The target is a DinB superfamily protein from unclassified Bacteroidota: MTTQQEIARFGVEVPEWYKGYVKALGNRDFLDVMKQLQQATPSFLEEIPEQRWDFAYAPGKWTIRELVIHMMDAERIFAYRTLRFARNDATELPGFDEDEYIPYTNAAARSISSIINEYKTVRAATLSLFESFDEQAMMRIGSANNKKFSVLLSGVIIVGHEMHHLNIIKERYL

The starting design is a 63-residue minibinder: RFEKFSQEQLDAFIDAMEDGDFLEAMDIYFDIVGGSPSLFFEKMSEDELKELYDEAVEYREDN

The two are predicted to dock like this:
């Protein structure tokens, strides 16, 4: 079942702000894409010339190193939220500002291989978590930054966010 | 907020907002002002997005 078919079948609400992530999946299931990227993204990152990892295409933009760390930070935060939503935890969770995280990432001191290895471990944990959810858990709704998310939508955002940044790297950084 | 935008960039931003293509609109906006567009909903409320759109239209009419 594609993610769009699953959204339609179960009547999952997709607020306007997130529809771009659903559209990016096309006729695919987000878990299938998440598994595909688990294999494809490390290979793609390994092919980026080493000197490019500290390149930013304009003043004020992140380097590739910072951008890849940001993808992992976002995935961890969304996976944490998703765990709580799936456990039917109604606690309002705070938002975060990813720009404020970048100075504290120690990005320039991190080796490329350590960053890629971290991506693999983060994604493995995310996949294990989502694969543990039954249909009922996937439909549960929680709240973060005063916005509601289903478990399903949170997974779509993790994948769509990664796809967006990978496209930016390909289009602007290479 | 919009003084760094070319007319073409300003028009593209406004068109994307009107079409409901919010990720595209934020790509345009943050490319010029800095920051990441892909998690814009963590930083901006719905009211703030509407205000940003209204400001863009007003700026275009005034300039």
């Amino acid at each position: 079942m594609t993610t769009q078919q699953e959204i339609a079948r179960f009547g999952v609400e997709v607020p306007e702000w997130y529809k771009g992530y659903v559209k990016a999946l096309g006729n695919r299931d987000f878990l299938d894409v998440m598994k595909q990227l688990q294999q494809a993204t490390p290979s793609f990152l390994e092919e980026i010339p080493e000197q490019r990892w500290d390149f930013a295409y304009a003043p004020g933009k992140w380097t590739i190193r910072e951008l890849v760390i940001h993808m992992m930070d976002a995935e961890r935060i969304f996976a944490y939220r998703t765990l709580r939503f799936a456990r039917n935890d109604a606690t309002e969770l705070p938002g975060f500002d990813e720009d404020e995280y970048i100075p504290y990432t120690n990005a320039a001191a991190r080796s490329i291989s350590s960053i890629i290895n971290e991506y693999k471990t983060v994604r493995a944990a995310t996949l294990s978590l989502f694969e543990s959810f039954d249909e009922q858990a996937m439909m549960r709704i929680g709240s973060a930054n005063n916005k509601k998310f289903s478990v399903l939508l949170s997974g779509v955002i993790i994948v769509g966010h990664e796809m967006h940044h990978l496209n930016i790297i390909k289009e602007r950084y290479l | 907020r919009f003084e760094k935008f070319s007319q073409e960039q300003l028009d593209a931003f406004i068109d994307a907002m009107e079409d409901g293509d919010f990720l595209e609109a934020m790509d345009i906006y943050f490319d010029i002002v800095g920051g990441s567009p892909s998690l814009f909903f963590e930083k901006m409320s719905e009211d703030e997005l509407k205000e940003l759109y209204d400001e863009a239209v007003e700026y275009r009419e005034d300039n």

The target site combines a largely aromatic surface (W17, Y18, Y21, F78, F96, I157) with histidines H70, H161, H164 and H165. Its charged residues include basic K61, R81, K147 and R172 and an acidic stretch, D97 to D99. The binder meets it with helix 2, the following loop and the start of helix 3.

All structures and outcomes here are computed predictions, with no experiment behind them. Each variant is compared with its parent sequence, the best design up to that point.

## K43N

Against the target, K43N is predicted to perform worse than the parent sequence. In the binder loop, K43 forms salt bridges with target E98 and D99. Asparagine is shorter and neutral, so it probably cannot replace that attraction, although the variant cannot be placed reliably enough to check.

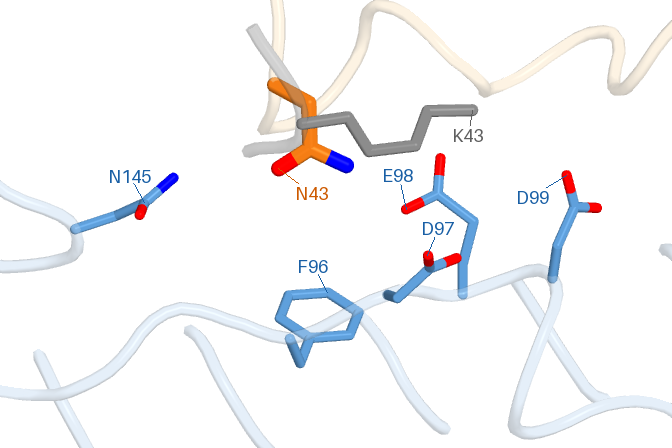
K43N with the old side chain in gray, the new one in orange, and target residues including E98 and D99 in blue. Dashes in these pictures mark polar contacts in a single prediction; a bond that most other predictions lack is treated as absent in the text.

## L49W

Predicted affinity following L49W is about unchanged, so the parent sequence stays. Either side chain at this helix 3 position rests against target W17. The larger ring finds no additional partner, while binder S38 trades contacts with target Y21, H164 and H165 for one with E98.

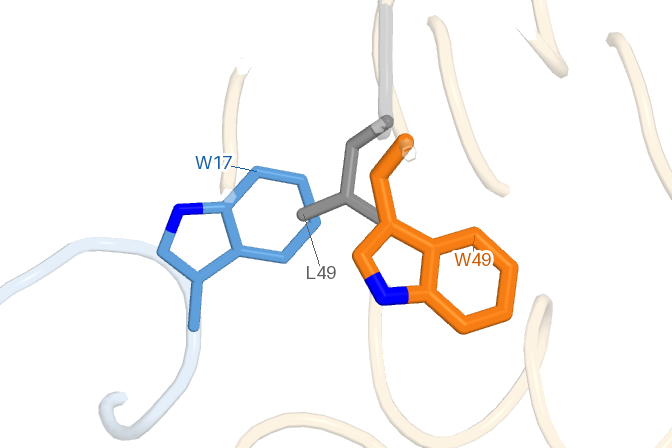
L49W beside target W17.

## E42K

E42K comes out as strongly affinity-lowering in the prediction. Binder loop residue E42 pairs with target R81, lies against F96 and hydrogen bonds through its backbone to N145. The variant has no dependable pose, but the likely problem is that lysine turns attraction to the arginine into repulsion.

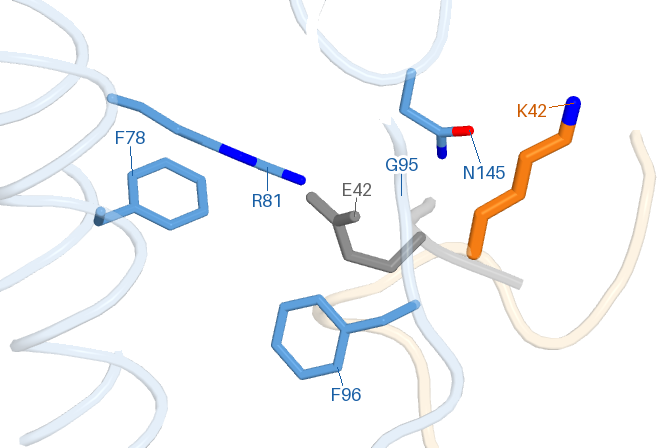
E42K with target R81, F96 and N145.

## S38M/K43H/E46Y

S38M/K43H/E46Y is expected to weaken binding. In the parent sequence, S38 hydrogen bonds to target H161 and H165, K43 pairs with the acidic stretch, and E46 hydrogen bonds to target W17. Three sets of polar contacts are at risk together, and with the new placement uncertain, no one mutation can be blamed.

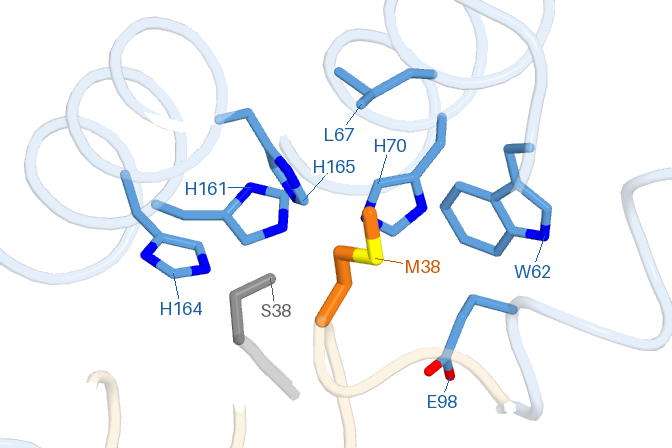
S38M among target W62, H70, H161, H164 and H165.

## D31K/L39F/F41Y

The D31K/L39F/F41Y variant is modelled as performing worse than the parent sequence. Binder D31, on helix 2, bridges target K61 and R172, where lysine would plausibly be repelled. Binder L39 and F41 sit around target F78, and larger side chains might crowd that surface. Neither idea is isolated here, and no reliable pose emerges.

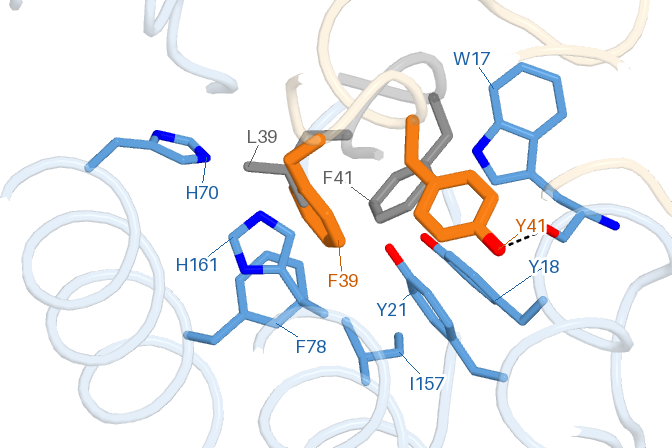
L39F and F41Y with target Y18, Y21, F78, I157 and H161.

## K43E

Computed affinity following K43E is far lower. The binder's placement is unresolved, but glutamate would bring a negative charge to where lysine pairs with target E98 and D99. Together with K43N, this suggests that removing the positive charge hurts and reversing it hurts more.

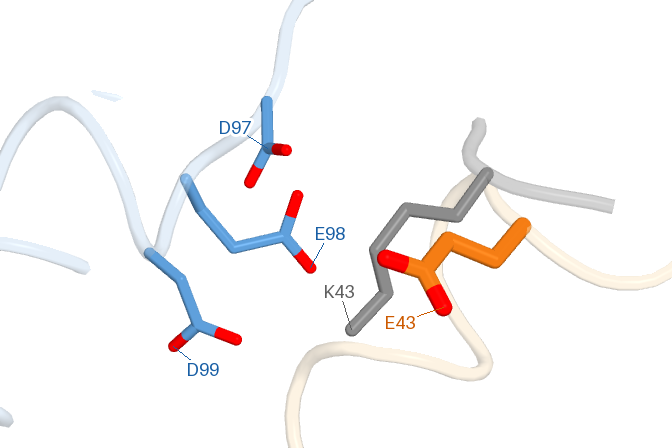
K43E with target D97, E98 and D99.

## S36N

S36N is predicted to be affinity-enhancing, and it is carried forward. Serine at this binder loop position simply rests against target W62 and E98. Asparagine hydrogen bonds to the backbone of target G60 and W62 and lies against K61 and W62. Its longer reach and amide group seem well suited to this target loop. Nearby, binder S38 gains a hydrogen bond to target H70 and loses one to Y21.

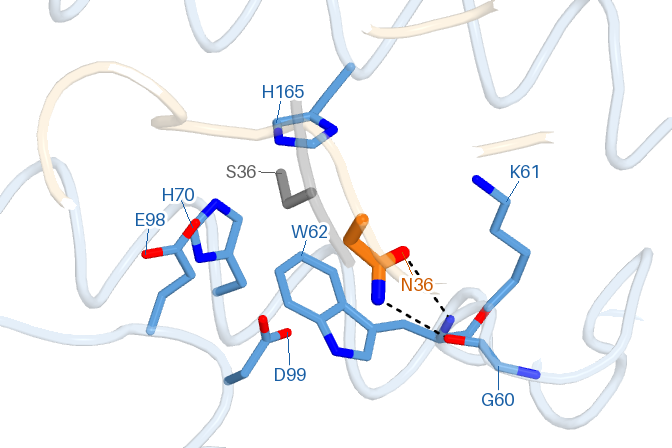
S36N beside target G60, K61 and W62.

## L49Q

The prediction is that L49Q weakens binding relative to the new parent sequence. Leucine lies against target W17, whereas glutamine only grazes it. Hydrogen bonds from binder E46 to target W17 and from binder E42 to target F96 also disappear. Since tryptophan is tolerated here, the position appears to prefer a hydrophobic side chain.

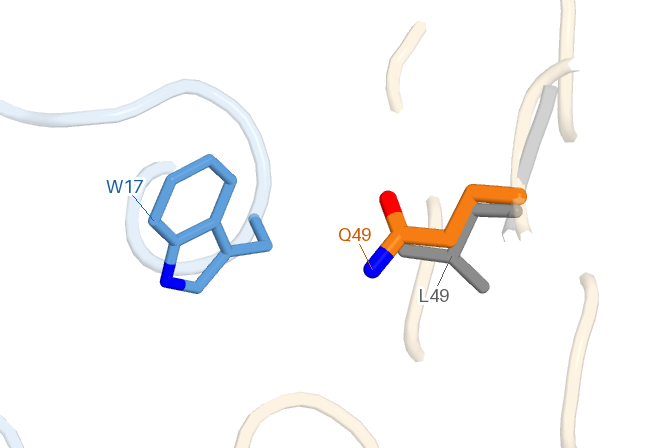
L49Q beside target W17.

## F22W/L23I/L49F

F22W/L23I/L49F is predicted to outperform the parent sequence and replaces it. On binder helix 2, W22 keeps the contacts with target E16 and W17, while position 23 moves from target G20 and Y21 to Y21 and H164. Binder F49 has no persistent contact, giving up the one leucine makes with target W17.

Elsewhere, binder F40 settles against target A74, F78 and F96. Burying that ring may outweigh losses such as the salt bridge from binder D21 to target K23, but no single mutation can take the credit.

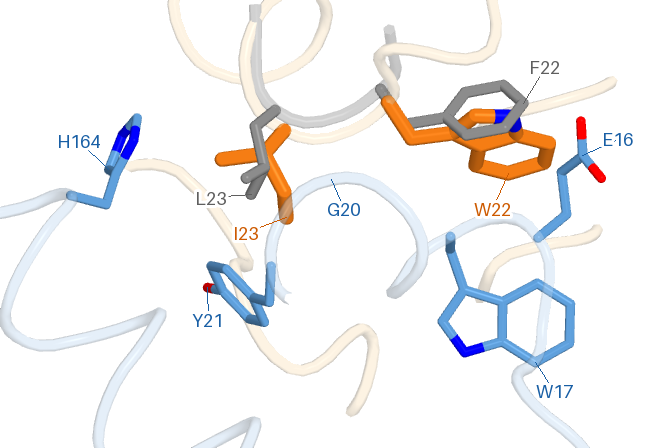
F22W and L23I with target E16, W17, Y21 and H164.

## N36D

Modelled affinity following N36D turns out lower. Aspartate still hydrogen bonds to target W62, but it loses the bond to the G60 backbone and puts a negative charge near target D99. Binder D31 also loses its links to target Y57 and K61. The two side chains are nearly the same shape, which points to the added charge and missing hydrogen bond donor.

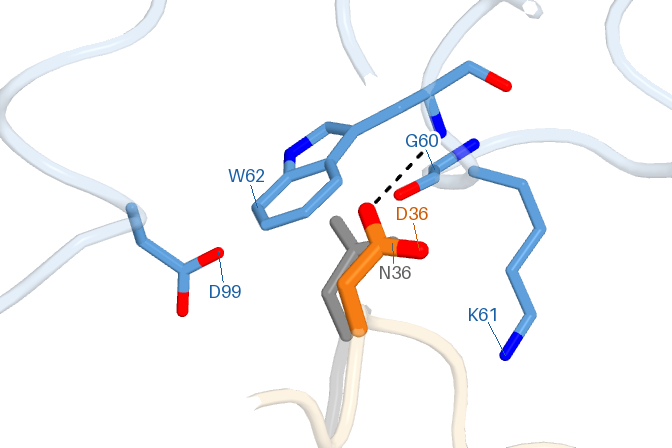
N36D with target G60, K61, W62 and D99.

## S38P

S38P registers as affinity-lowering in the prediction. In this parent sequence, S38 only brushes target E98, as does proline, so direct contacts explain little. Proline may constrain the loop unfavorably: binder E46 loses a salt bridge to target K147, although binder E42 gains a backbone hydrogen bond to target N145.

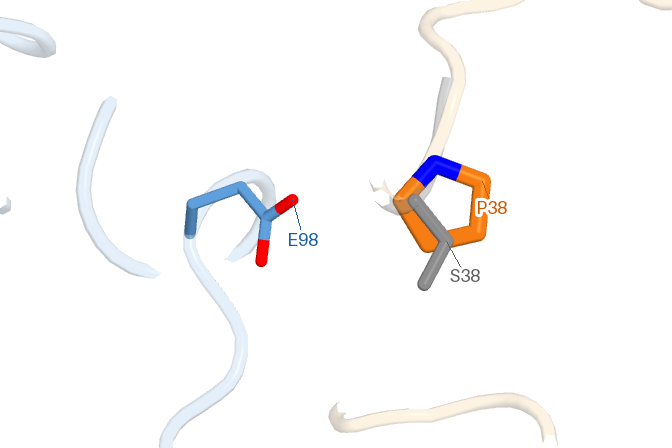
S38P near target E98.

## W22F/F40G/F41A

W22F/F40G/F41A is expected to bind more weakly. By now, binder F40 occupies a pocket formed by target A74, F78, F96, I157 and H161, and binder F41 leans on target W17. Glycine gives up those pocket contacts, and the binder shifts, with A41 touching target Y18 and making backbone hydrogen bonds to N145 and K147. Position 22 keeps its partners. Lost hydrophobic burial is a likely cause, though the mutations are not separated.

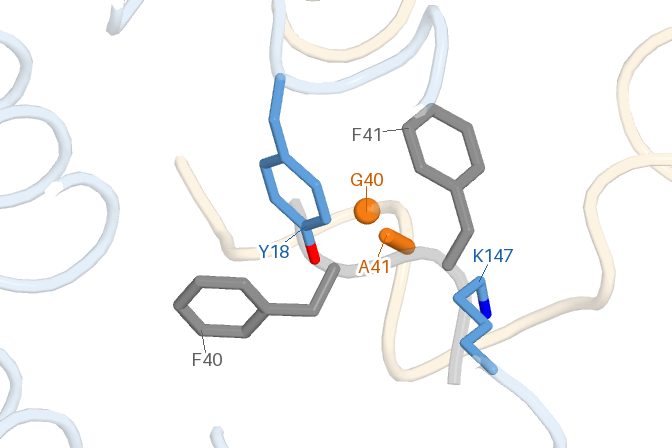
F40G and F41A with target Y18 and K147, the old binder overlaid on the new pose.

## W22F/I23D/N36D

Against the target, W22F/I23D/N36D is predicted to fare far worse than the parent sequence. There is no trustworthy pose to inspect. N36D is already unfavorable alone, and I23D may add to the cost by placing a charge where isoleucine nestles against target Y21 and H164.

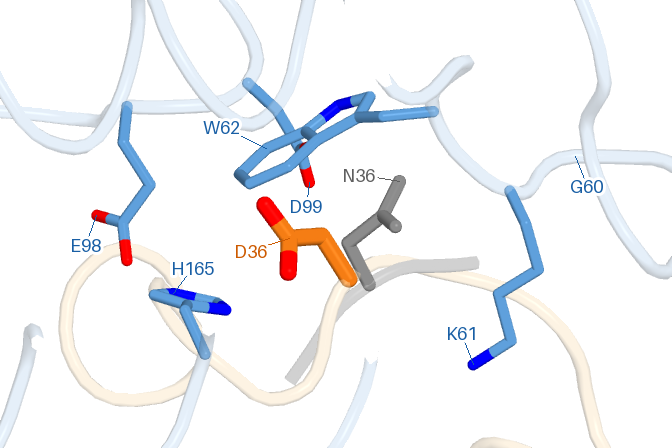
N36D with target G60, W62 and D99, the variant overlaid on the earlier design's pose.

## Q9E/I28V/F40P

Predicted affinity following Q9E/I28V/F40P drops sharply. Binder positions 9 and 28, on helices 1 and 2, make no lasting target contact before or after. Proline at 40 abandons the pocket and only skims target E98, while binder E42 loses contacts with target F96 and N145. That makes F40P the main suspect, though the other mutations could affect the fold.

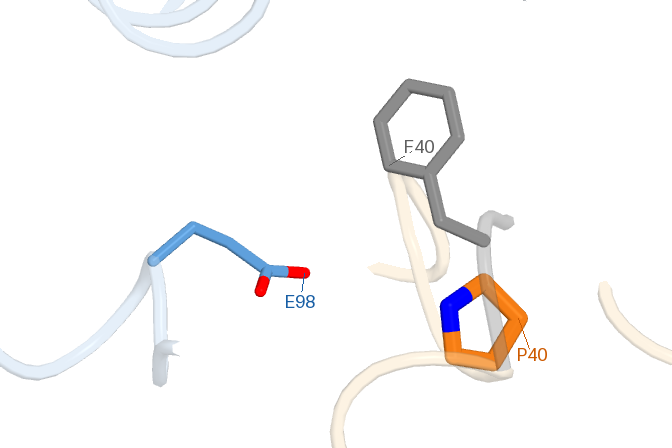
F40P near target E98, the old binder overlaid on the new pose.

## D27R

D27R is computed to be strongly affinity-lowering. On binder helix 2, D27 hydrogen bonds to target H164. Arginine exchanges that bond for contact with target I168 and brings its charge close to R172. Repulsion and the missing bond probably both matter, and binder F40 also loses touch with target F96.

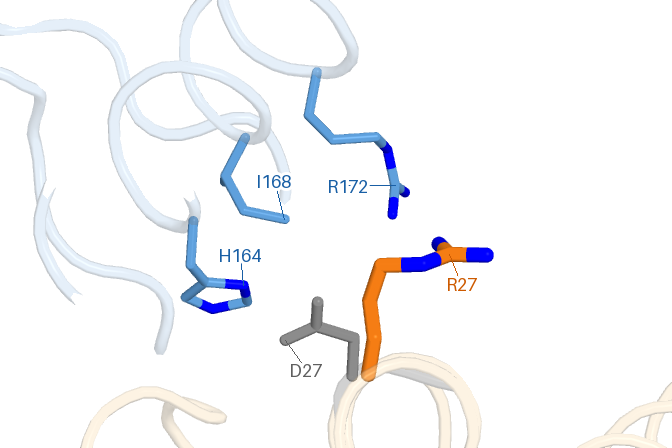
D27R with target H164, I168 and R172.

## K43H

The expectation is that K43H weakens binding. Histidine touches target D97 and hydrogen bonds to E98, but lysine's salt bridge to D99 is gone. The binder also shifts, taking F40 away from target A74, F78 and F96. A mostly neutral ring seems a poor substitute for a long, positive side chain.

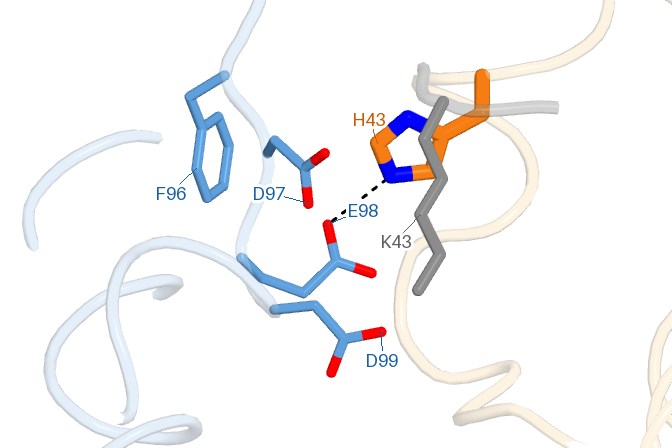
K43H with target F96, D97, E98 and D99.

## F30I/D31E/K43L

F30I/D31E/K43L performs worse than the parent sequence in the prediction. Binder position 30 keeps its backbone hydrogen bond to target K61. Binder E31 holds on to target Y57 and R172 but loses the K61 salt bridge, and binder L43 touches target D97 without pairing with D99. The pose moves, and binder F40 again loses pocket contacts. The two missing charge pairs are plausible contributors.

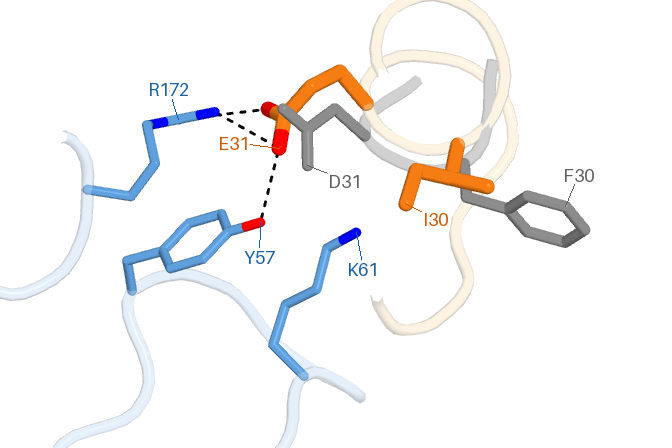
F30I and D31E with target Y57, K61 and R172.

## L52A

Computed affinity following L52A is far higher, and this becomes the parent sequence. Neither leucine nor alanine at this helix 3 position makes a sustained target contact, so direct contacts do not explain the gain. Elsewhere, binder D21 regains its salt bridge to target K23, binder N36 rests against target K61, and the backbone of binder L39 bonds to target Y21. Perhaps the smaller residue lets the binder's helices and loop settle differently.

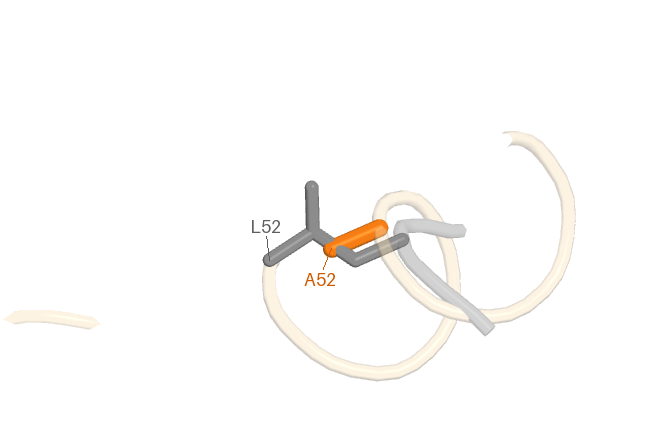
L52A, with no target residue close enough to draw.

## W22F/N36S/K43N

W22F/N36S/K43N is predicted to be strongly affinity-lowering. Binder F22 still meets target E16 and W17. Serine at 36 bonds to target D99 instead of the G60 and W62 backbone, and asparagine at 43 replaces the D99 salt bridge with a hydrogen bond to target E98. Both losses agree with the earlier single mutations, though their shares here are unknown.

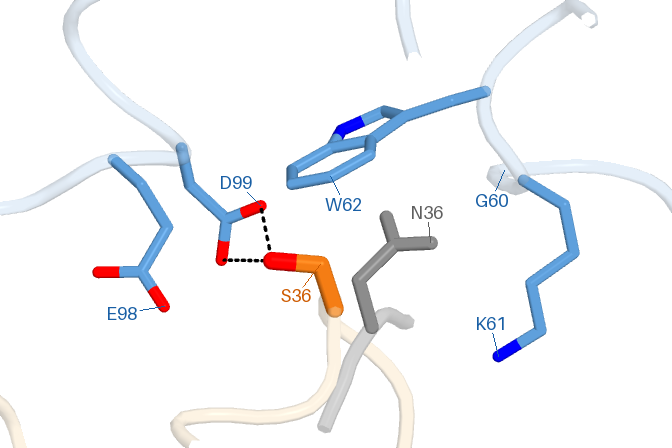
N36S with target G60, K61, W62, E98 and D99.

## The resulting design

The best design overall is F22W/L23I/S36N/L49F/L52A, predicted to bind far better than the start and modelled with a confident interface: RFEKFSQEQLDAFIDAMEDGDWIEAMDIYFDIVGGNPSLFFEKMSEDEFKEAYDEAVEYREDN

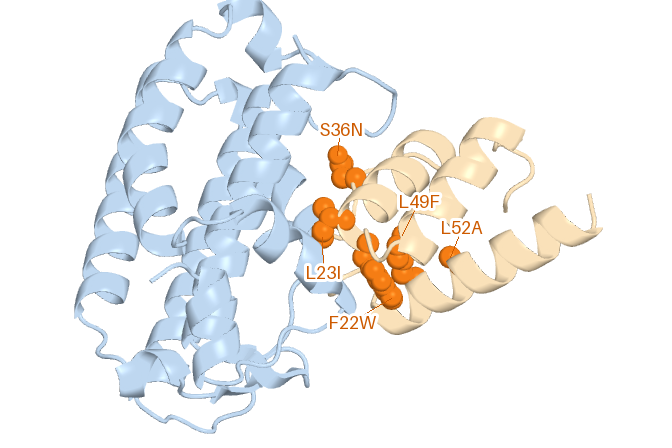
The final complex, with the target in pale blue, the binder in pale orange and side chains that differ from the start as orange spheres.

The predictions favor a binder with a hydrophobic center. Binder F40 fills the pocket around target F78 and F96, L39 lies against the target histidines, and W22, I23 and F41 cover the surface around target W17, Y18 and Y21. Around that center, they favor matched polar groups: a neutral amide at binder 36 for the target's G60 and W62 backbone, aspartate at 27 for target H164, aspartate at 31 for target K61 and R172, glutamate at 42 for target R81, and lysine at 43 for the acidic stretch. On binder helix 3, they prefer a hydrophobic residue at 49 and alanine over leucine at 52.

By the same predictions, the things to avoid in the binder are positive charge at 27, 42 and probably 31, negative charge at 36 and possibly 23, removing or reversing the charge at 43, and proline at 38. Both variants that lose the ring at 40 also fare worse, so it is best kept.